The target is the small ribosomal subunit protein uS15 from Bacteroidota, and the binder is a nanobody. The site is a mostly helical surface where hydrophobic side chains lie among polar and positively charged ones.

Target sequence: MPRDENFGKLKKQKKMPLTKEKKAEVINNFGGKATNTGSIEGQIALLTERISQISSHLQVNKKDFSTHRGLMQLVGKRKRLLNYMQKHNLTGYRQLIEKLGLRK

Starting nanobody: ELQLVESGGGLVQAGGSLTVSCAASGSISGVFLMGWSRQAPGKERELVAEILRGGRTNYADTVKGRFTISRDNAKNTLYLQMNSLKPEDTAMYYCAALRVSRRNRLIHDYWGQGTQVTVSG

In silico complex, binder last:
């Protein structure tokens, strides 16, 4: 039986440092001040980082079904938050999509 | 670029069945991941079902055993067969497709406008 050591068997510290410390760093970089708009920007930035990690991984490991789990949800959540931001803070929205490279 | 149009929604009694469809404007044979999400009033949009290019599927626990996702690459159409419907399944159902860009590894997402499914009961 093949062992999926790459995802389920790796030590928890790889996921935890990337997840927890990277979250704090991303929020800081996007001005995670105590405002509703700042909180939304941070959430979008975190989702974008997670989506980028999954996308990079899937290009290398095209048959890794466990890594793709939840990708549709992450992308959908980001779209909803971006739509909300576009309606309520167009200037911030434009700055954020440019900074994150999400411009179509 | 890829346009998705859902159809087949409607009013159905609890315990009934309904199939919703999603027609794509171009080939879906190379699309990495397609799926259905739903949003009930006042709730967050949630994943219902997804299907990979290779045919592997994944379902939300709340619909497992009752819903079946399938894709017909020849017709460029995604389907969701919904059986044993419950009032809790009432929602706007959205089709989505994800492509991975070859140039910059970005995921491009395409969404339809949705089709309403209402389960009375």
């Amino acid at each position: 039986m093949p062992r999926d050591e790459n995802f389920g068997k790796l030590k928890k510290q790889k996921k935890m440092p990337l997840t927890k410390e990277k979250k704090a760093e991303v929020i800081n970089n996007f001005g995670g001040k105590a405002t509703n708009t700042g909180s939304i920007e941070g959430q979008i930035a975190l989702l974008t980082e997670r989506i980028s990690q999954i996308s990079s991984h899937l290009q290398v490991n095209k048959k890794d079904f466990s890594t793709h789990r939840g990708l549709m949800q992450l992308v959908g959540k980001r779209k909803r938050l971006l739509n909300y931001m576009q309606k309520h803070n167009l200037t911030g929205y434009r700055q954020l999509i440019e900074k994150l490279g999400l411009r179509k | 670029e890829l346009q998705l149009v859902e159809s087949g929604g409607g009013l159905v009694q609890a315990g009934g069945s309904l199939t919703v469809s999603c027609a794509a404007s171009g080939s879906i044979s190379g699309v990495f991941l397609m799926g259905w999400s739903r949003q009930a009033p006042g709730k967050e949009r949630e994943l219902v079902a997804e299907i990979l290019r290779g045919g592997r599927t994944n379902y939300a626990d709340t619909v497992k055993g009752r819903f079946t996702i399938s894709r017909d690459n020849a017709k460029n159409t995604l389907y969701l067969q919904m059986n044993s419907l419950k009032p809790e399944d009432t929602a706007m159902y959205y089709c989505a497709a994800l492509r991975v860009s070859r140039r910059n590894r970005l995921i491009h997402d395409y969404w339809g406008q949705g089709t309403q499914v209402t389960v009375s009961g």

The helical part of the site runs from target I51 to N83, with loop residues K62 and R103 also contributing. Both chains are numbered sequentially, with no antibody numbering scheme, and CDR1 to CDR3 are the nanobody's variable loops. Every structure and binding outcome here is computed, and nothing comes from measurement. Each variant is built on, and compared with, the best design so far, called the baseline.

## Variant 1: M34V and G35R

Binder M34 and G35, both in CDR1, only graze target M72. What happens when M34V shortens one side chain and G35R adds a long, charged one?

The pair is predicted to bind far more weakly and is set aside. The variant has no reliable pose from which to read contacts, and this comparison cannot divide the loss between the two changes.

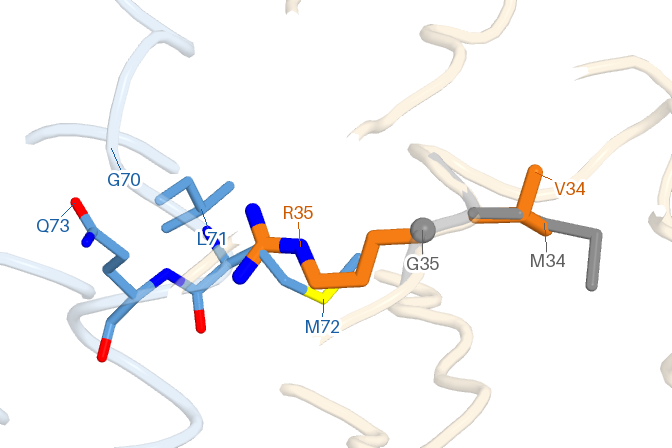
M34V and G35R are laid onto the baseline pose near target G70, L71, M72 and Q73, with old side chains gray, new ones orange and target residues blue. The close-ups each come from a single predicted structure, whose polar contacts are dashed; only those that persist from model to model count as bonds in the text.

## Variant 2: G35R

How does G35R fare alone, replacing the glycine beside target M72 while binder M34 stays?

It too scores far below the baseline, with no dependable pose. The arginine is therefore enough to cause a large loss. Glycine has no side chain, so the position may lack room, either against the target or within the nanobody.

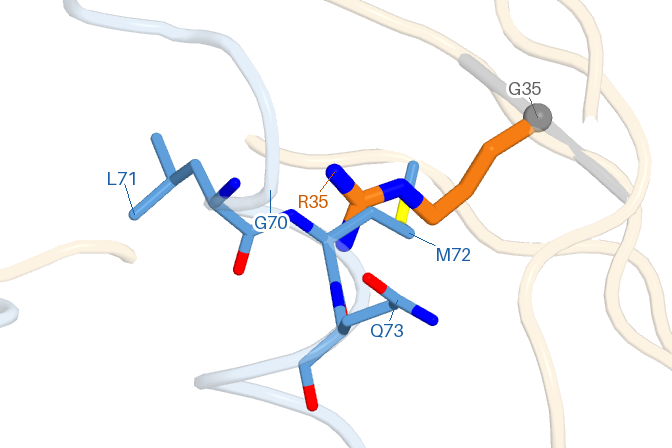
G35R is overlaid on the baseline pose beside target G70, L71, M72 and Q73.

## Variant 3: R105G and D109E

In CDR3, binder R105 makes a backbone hydrogen bond to target S55 and rests against target Q59, while binder D109 lies on target V75. What follows from combining R105G with D109E?

The combination is computed to be unfavorable, and its placement on the target is uncertain. Glycine may loosen the loop, or the longer glutamate may fit poorly, but neither effect is isolated.

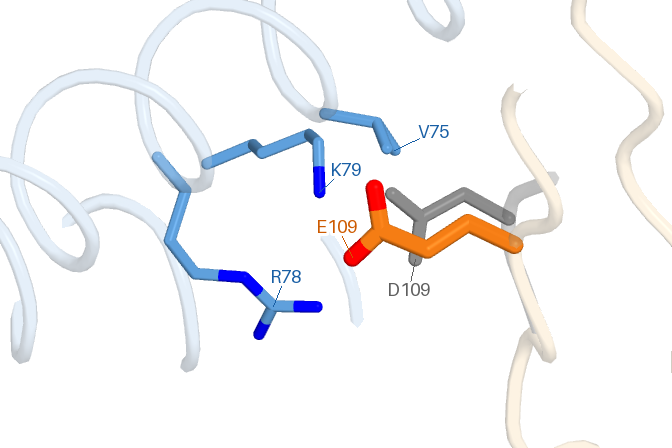
D109E is shown with target V75, R78 and K79.

## Variant 4: E50R

Binder E50, in CDR2, forms a hydrogen bond with target H68. What does reversing its charge with E50R do?

This variant is predicted to bind much more weakly, and no trustworthy pose emerges. Arginine cannot replace glutamate as a hydrogen bond acceptor, and it would probably bring a positive charge close to target R69.

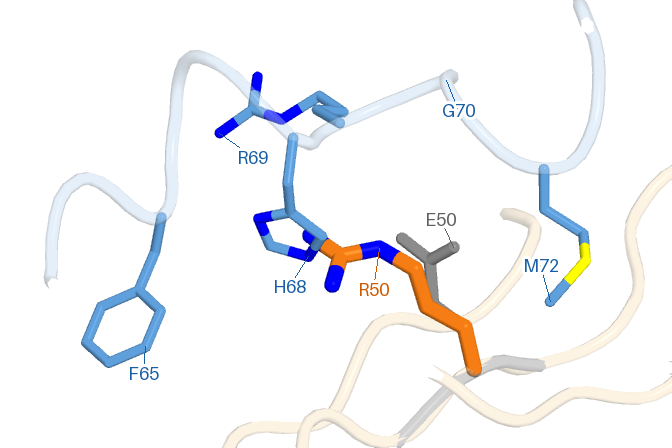
E50R is laid onto the baseline pose near target F65, H68, R69 and M72.

## Variant 5: G35N

Asparagine is neutral and much smaller than arginine. How does G35N do in place of the glycine that brushes target M72?

The change is computed to be strongly unfavorable, again without a clear pose. Positive charge alone cannot explain the losses at position 35. A need for glycine's small size or backbone freedom would fit both substitutions.

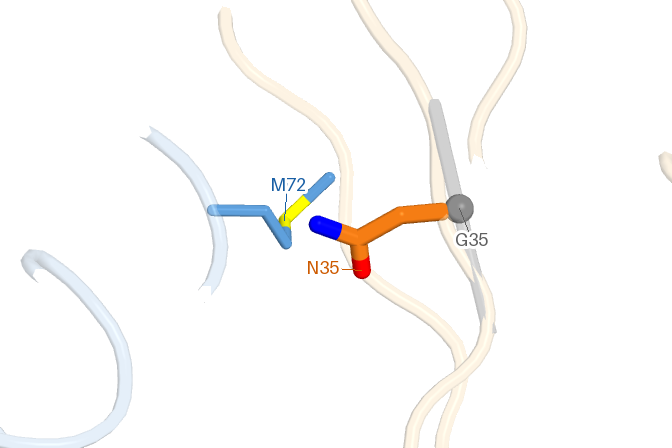
G35N is overlaid on the baseline pose next to target M72.

## Variant 6: D109N

Binder D109 sits against target V75. What is the effect of D109N, which keeps nearly the same shape but removes the charge?

The variant scores far below the baseline and cannot be placed reliably. Contact with a valine does not explain this sensitivity. More plausibly, the negative charge complements nearby target R78 and K79, which would also fit the milder loss in the variant carrying D109E.

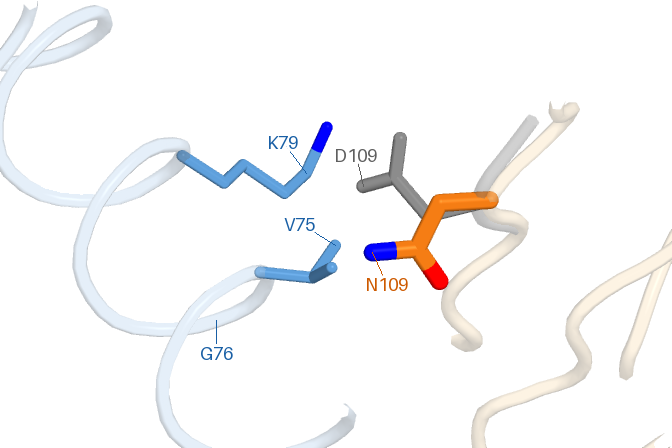
D109N is laid onto the baseline pose with target V75, G76 and K79.

## Variant 7: G35F and L106S

Binder G35 lightly touches target M72, and binder L106 in CDR3 skims target S55 and G101. What comes of pairing an aromatic G35F with a small, polar L106S?

Together they are predicted to bind far more weakly, with no settled pose. Crowding at position 35 would agree with the earlier variants, although a contribution from L106S cannot be excluded. The starting design remains the baseline.

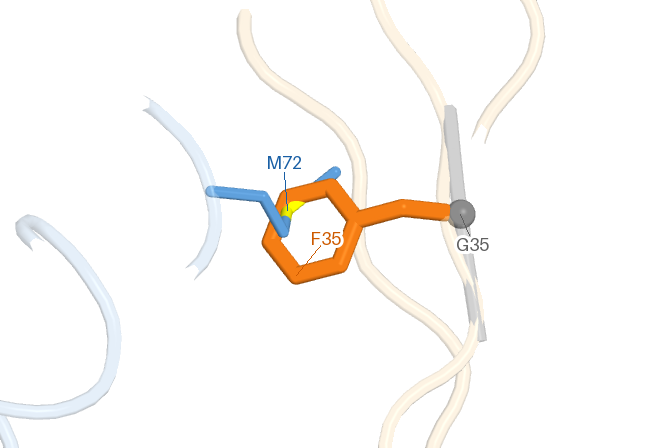
G35F is overlaid on the baseline pose beside target M72.

## Variant 8: F32G

The ring of binder F32, in CDR1, leans on target L58. What happens when F32G removes it?

The variant scores about level with the baseline and is not carried forward. G32 makes no lasting contact with the target, which suggests that the ring's contact with target L58 adds little in this design.

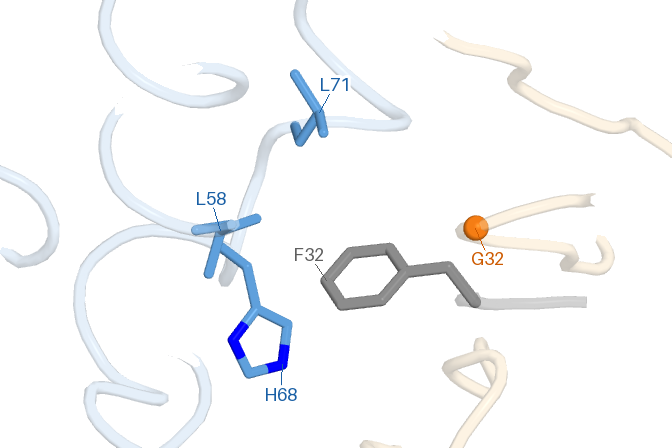
F32G is shown with target L58, H68 and L71.

## Variant 9: V100W

Binder V100, in CDR3, rests on target Q59. How does the interface respond to the much larger side chain of V100W?

The variant is predicted to bind more tightly and becomes the baseline. W100 spreads across target S55, L58 and Q59, and binder F32 gains contacts with target H68 and L71. The broad indole ring probably covers helix surface that valine cannot reach, and it may also help seat CDR1.

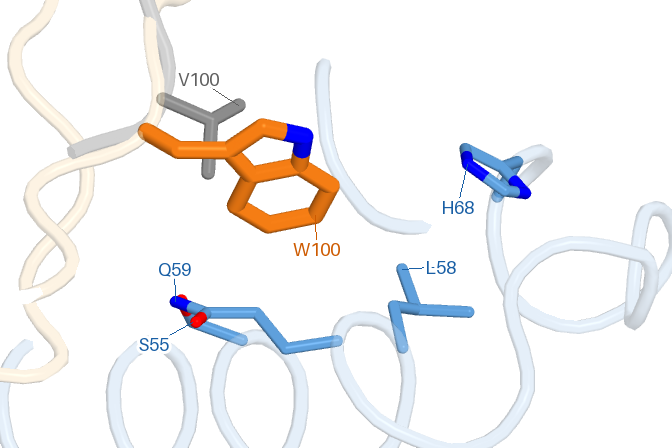
V100W is shown with target S55, L58, Q59 and H68.

## Variant 10: R56Y and I107Q

Binder R56 in CDR2 lies against target F65, while binder I107 in CDR3 meets target I51, S55 and L71. What do R56Y and I107Q do together?

They are computed to be strongly unfavorable and leave the pose unresolved. A polar glutamine may be costly against a largely hydrophobic patch, but the tyrosine could also be responsible.

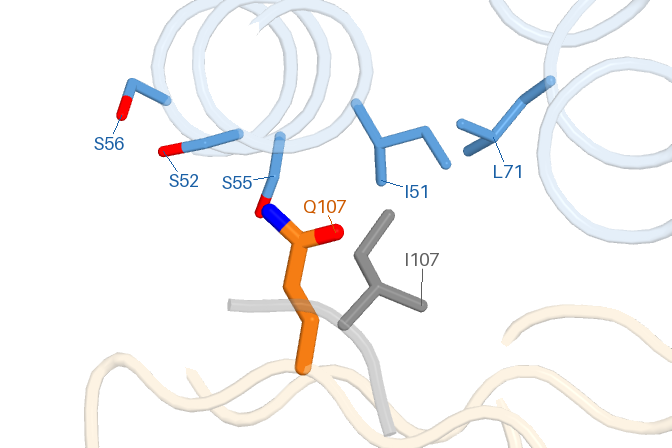
I107Q is laid onto the baseline pose near target I51, S52, S55 and L71.

## Variant 11: R56I

With binder R56 lying against target F65, what does the shorter, hydrophobic R56I bring?

It scores below the baseline, so arginine stays. I56 still touches target F65, but the pose shifts. A long, flexible, positively charged side chain may suit the aromatic ring better than a branched one does, though the contacts do not settle the cause.

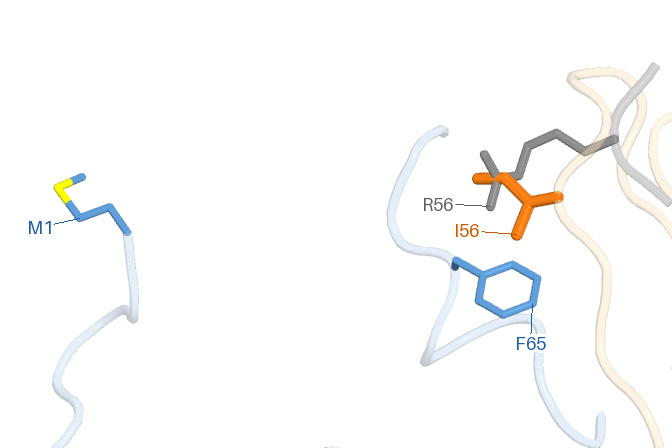
R56I is shown with target M1 and F65.

## Variant 12: E50Y

In the current baseline, binder E50 contacts target F7. What happens when E50Y exchanges the acid for an aromatic ring bearing a hydroxyl?

The change is computed to be favorable and joins V100W in the baseline. The pose shifts, and Y50 lies against target H68 and R69, with a hydrogen bond to the latter's backbone. Binder L47 gains target R69 and binder L106 gains target S52, while binder A96 loses target M72. Tyrosine seems to offer both packing and hydrogen bonding without the positive charge of E50R.

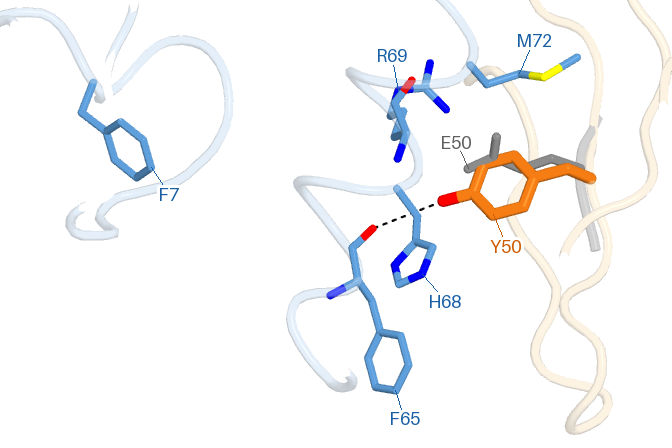
E50Y is shown with target F7, F65, H68, R69 and M72.

## Variant 13: L33Y and Y59D

Binder L33 in CDR1 now rests on target H68, and binder Y59 in CDR2 just reaches target R69. How do L33Y and Y59D fare as a pair?

The variant is predicted to bind much more weakly and is dropped. Y33 meets target M72, D59 holds no stable contact, and binder L106 picks up target G101. Binder Y50 loses its hydrogen bond, binder F32 loses target H68, and binder L47 loses target Q73. Either change might be disturbing the fit of its neighbors.

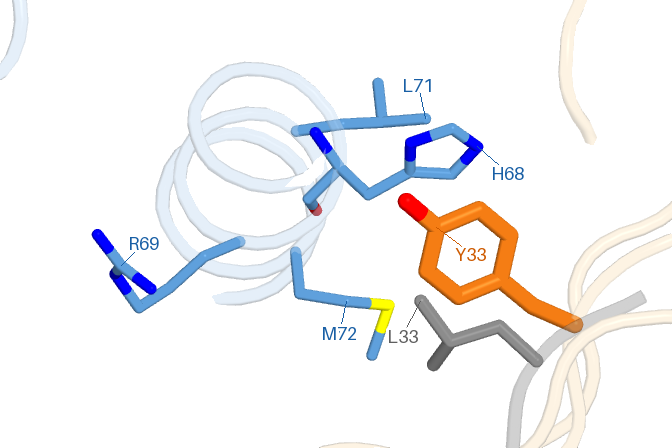
L33Y is shown with target H68, R69, L71 and M72.

## Variant 14: L106S

Binder L106 now sits against target S52. What does L106S do on its own?

Predicted binding is essentially unchanged, and the baseline keeps leucine. S106 only brushes target S55 and Q59, so the leucine's packing appears dispensable. This points toward G35F as the trouble in variant 7, although the baseline there is different.

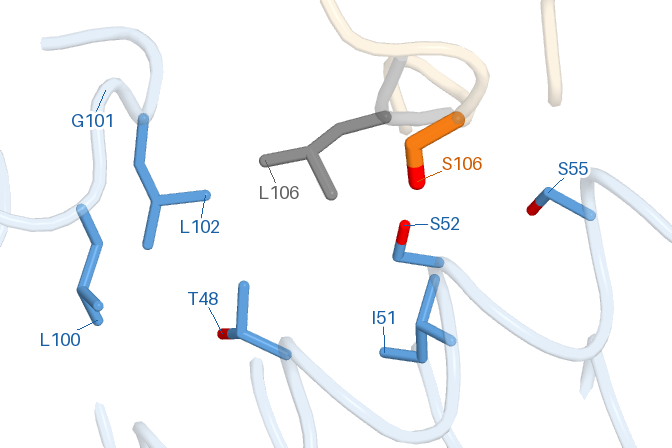
L106S is shown with target residues including I51, S52, S55 and G101.

## Variant 15: R103I

The binder's own R103, in CDR3, has no persistent contact with the target. Does swapping its charge for a hydrophobic group with R103I matter?

The change is computed to be about neutral and is not kept. I103 finds no regular partner either, as might be expected for a position outside the interface.

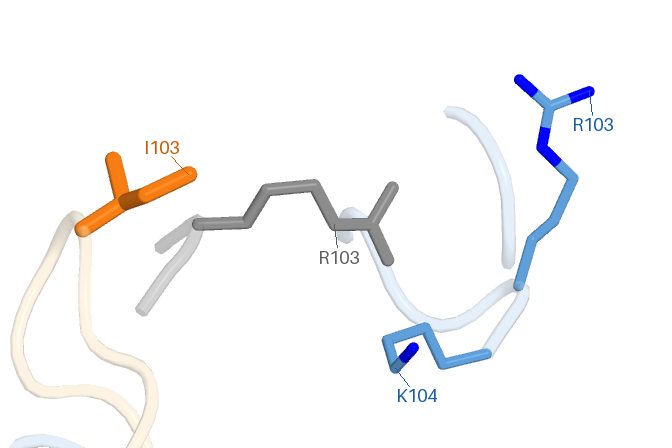
The binder's R103I is shown with the target's R103 and K104.

## Variant 16: F32N and I107K

Binder F32 lies on target H68 and L71, and binder I107 also touches that leucine. What is the result of making both polar with F32N and I107K?

The pair scores far below the baseline. N32 has no stable contact, K107 lies against target G101 and L102 instead, and binder W100 takes up contacts with target H68 and L71. Removing two hydrophobic partners of target L71 is a likely cause, though their shares are unknown.

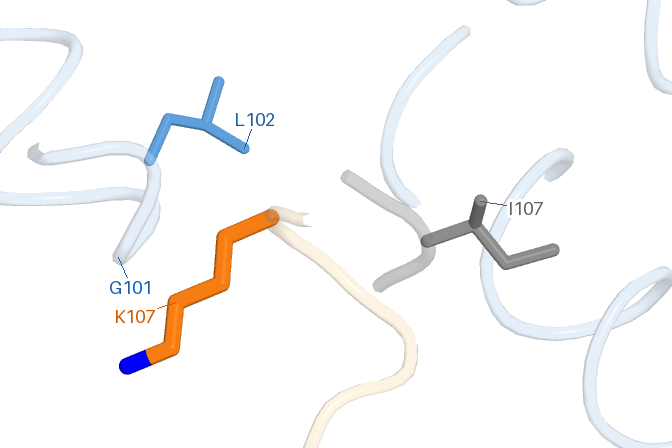
I107K is shown near target G101 and L102, with the baseline binder laid onto the variant's pose.

## Variant 17: F32Y

F32Y adds only a hydroxyl to the binder ring that touches target H68 and L71. How does this compare?

The variant is predicted to bind more weakly, so phenylalanine stays. Y32 keeps target H68 but loses L71, and binder W111 loses target M72. The hydroxyl may fit poorly beside the leucine. Since F32G is neutral in the starting design, this position seems to matter once its ring reaches target H68 and L71.

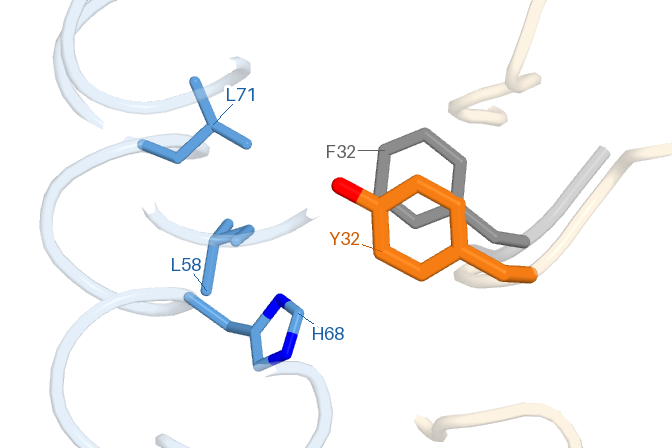
F32Y is shown with target L58, H68 and L71.

## Variant 18: I107L and H108T

In CDR3, binder I107 contacts target L71, and binder H108 grazes target R103. What happens with I107L, which moves a branch point, together with the smaller H108T?

The pair scores above the baseline, and both changes are carried forward. L107 lightly touches target I51, S55, L71 and V75, while T108 settles against target R103. Binder W100 trades packing on target S55 for a hydrogen bond to it, and binder L106 loses target S52. The loop may fit better as a whole, but neither change can be credited alone.

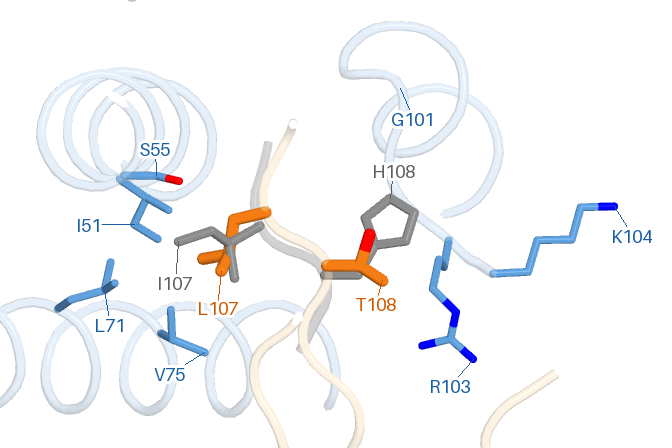
I107L and H108T are shown with target residues including I51, S55, L71, V75 and R103.

## Variant 19: F32H and L98V

Binder F32 touches target H68 and L71, while binder L98 in CDR3 spans target L71, M72 and V75. What do the more polar F32H and the shorter L98V do together?

The combination is computed to be strongly unfavorable and is not adopted. H32 holds no lasting contact, and V98 scarcely reaches target M72. Binder E44 loses target R80, binder W111 loses target M72, and binder R105 loses its backbone hydrogen bond to target Q59. New contacts from binder Y50, W100 and L107 do not make up the difference. Thinner hydrophobic coverage around target L71 and M72 is a plausible cause, and both changes could contribute.

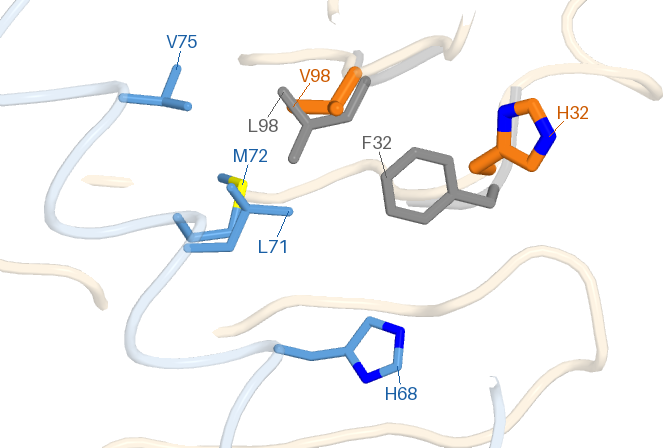
F32H and L98V are shown with target H68, L71, M72 and V75.

## The resulting design

The best design overall is variant 18, which carries E50Y, V100W, I107L and H108T. It is predicted to bind far more tightly than the start, and its interface is modelled with confidence.

Final nanobody: ELQLVESGGGLVQAGGSLTVSCAASGSISGVFLMGWSRQAPGKERELVAYILRGGRTNYADTVKGRFTISRDNAKNTLYLQMNSLKPEDTAMYYCAALRWSRRNRLLTDYWGQGTQVTVSG

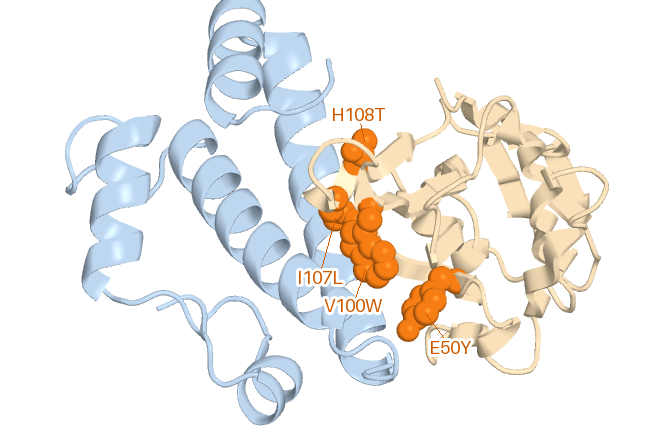
The whole final complex is shown with the target pale blue, the binder pale orange and the side chains of E50Y, V100W, I107L and H108T as orange spheres.

## What this target wants from a binder

The predictions favor hydrophobic coverage of target L71, M72 and V75, supplied by binder F32, L33 and L98 together with framework residues L47 and W111. On either side, they favor aromatic residues that can also form hydrogen bonds: binder Y50 against target H68 and R69, and binder W100 against target S55, L58 and Q59. Binder L52 and R56 cover target F65, with arginine preferred to isoleucine at position 56. Leucine at binder position 107 and threonine at 108 are favored as a pair.

Acidic binder residues complement the target's positive charges. In the final model, binder D109, E44 and E1 form salt bridges with target R78, R80 and R103, respectively. Only D109 is varied here, and its charge appears important. Binder positions 103 and 106 look more tolerant.

The predictions argue against adding bulk at binder G35, placing a positive charge at position 50, neutralizing D109, or adding a hydroxyl to F32 once it lies on target L71. With less certainty, because the evidence comes from paired changes, they also favor keeping binder L33, Y59 and L98 and avoiding polar side chains at positions 32 and 107.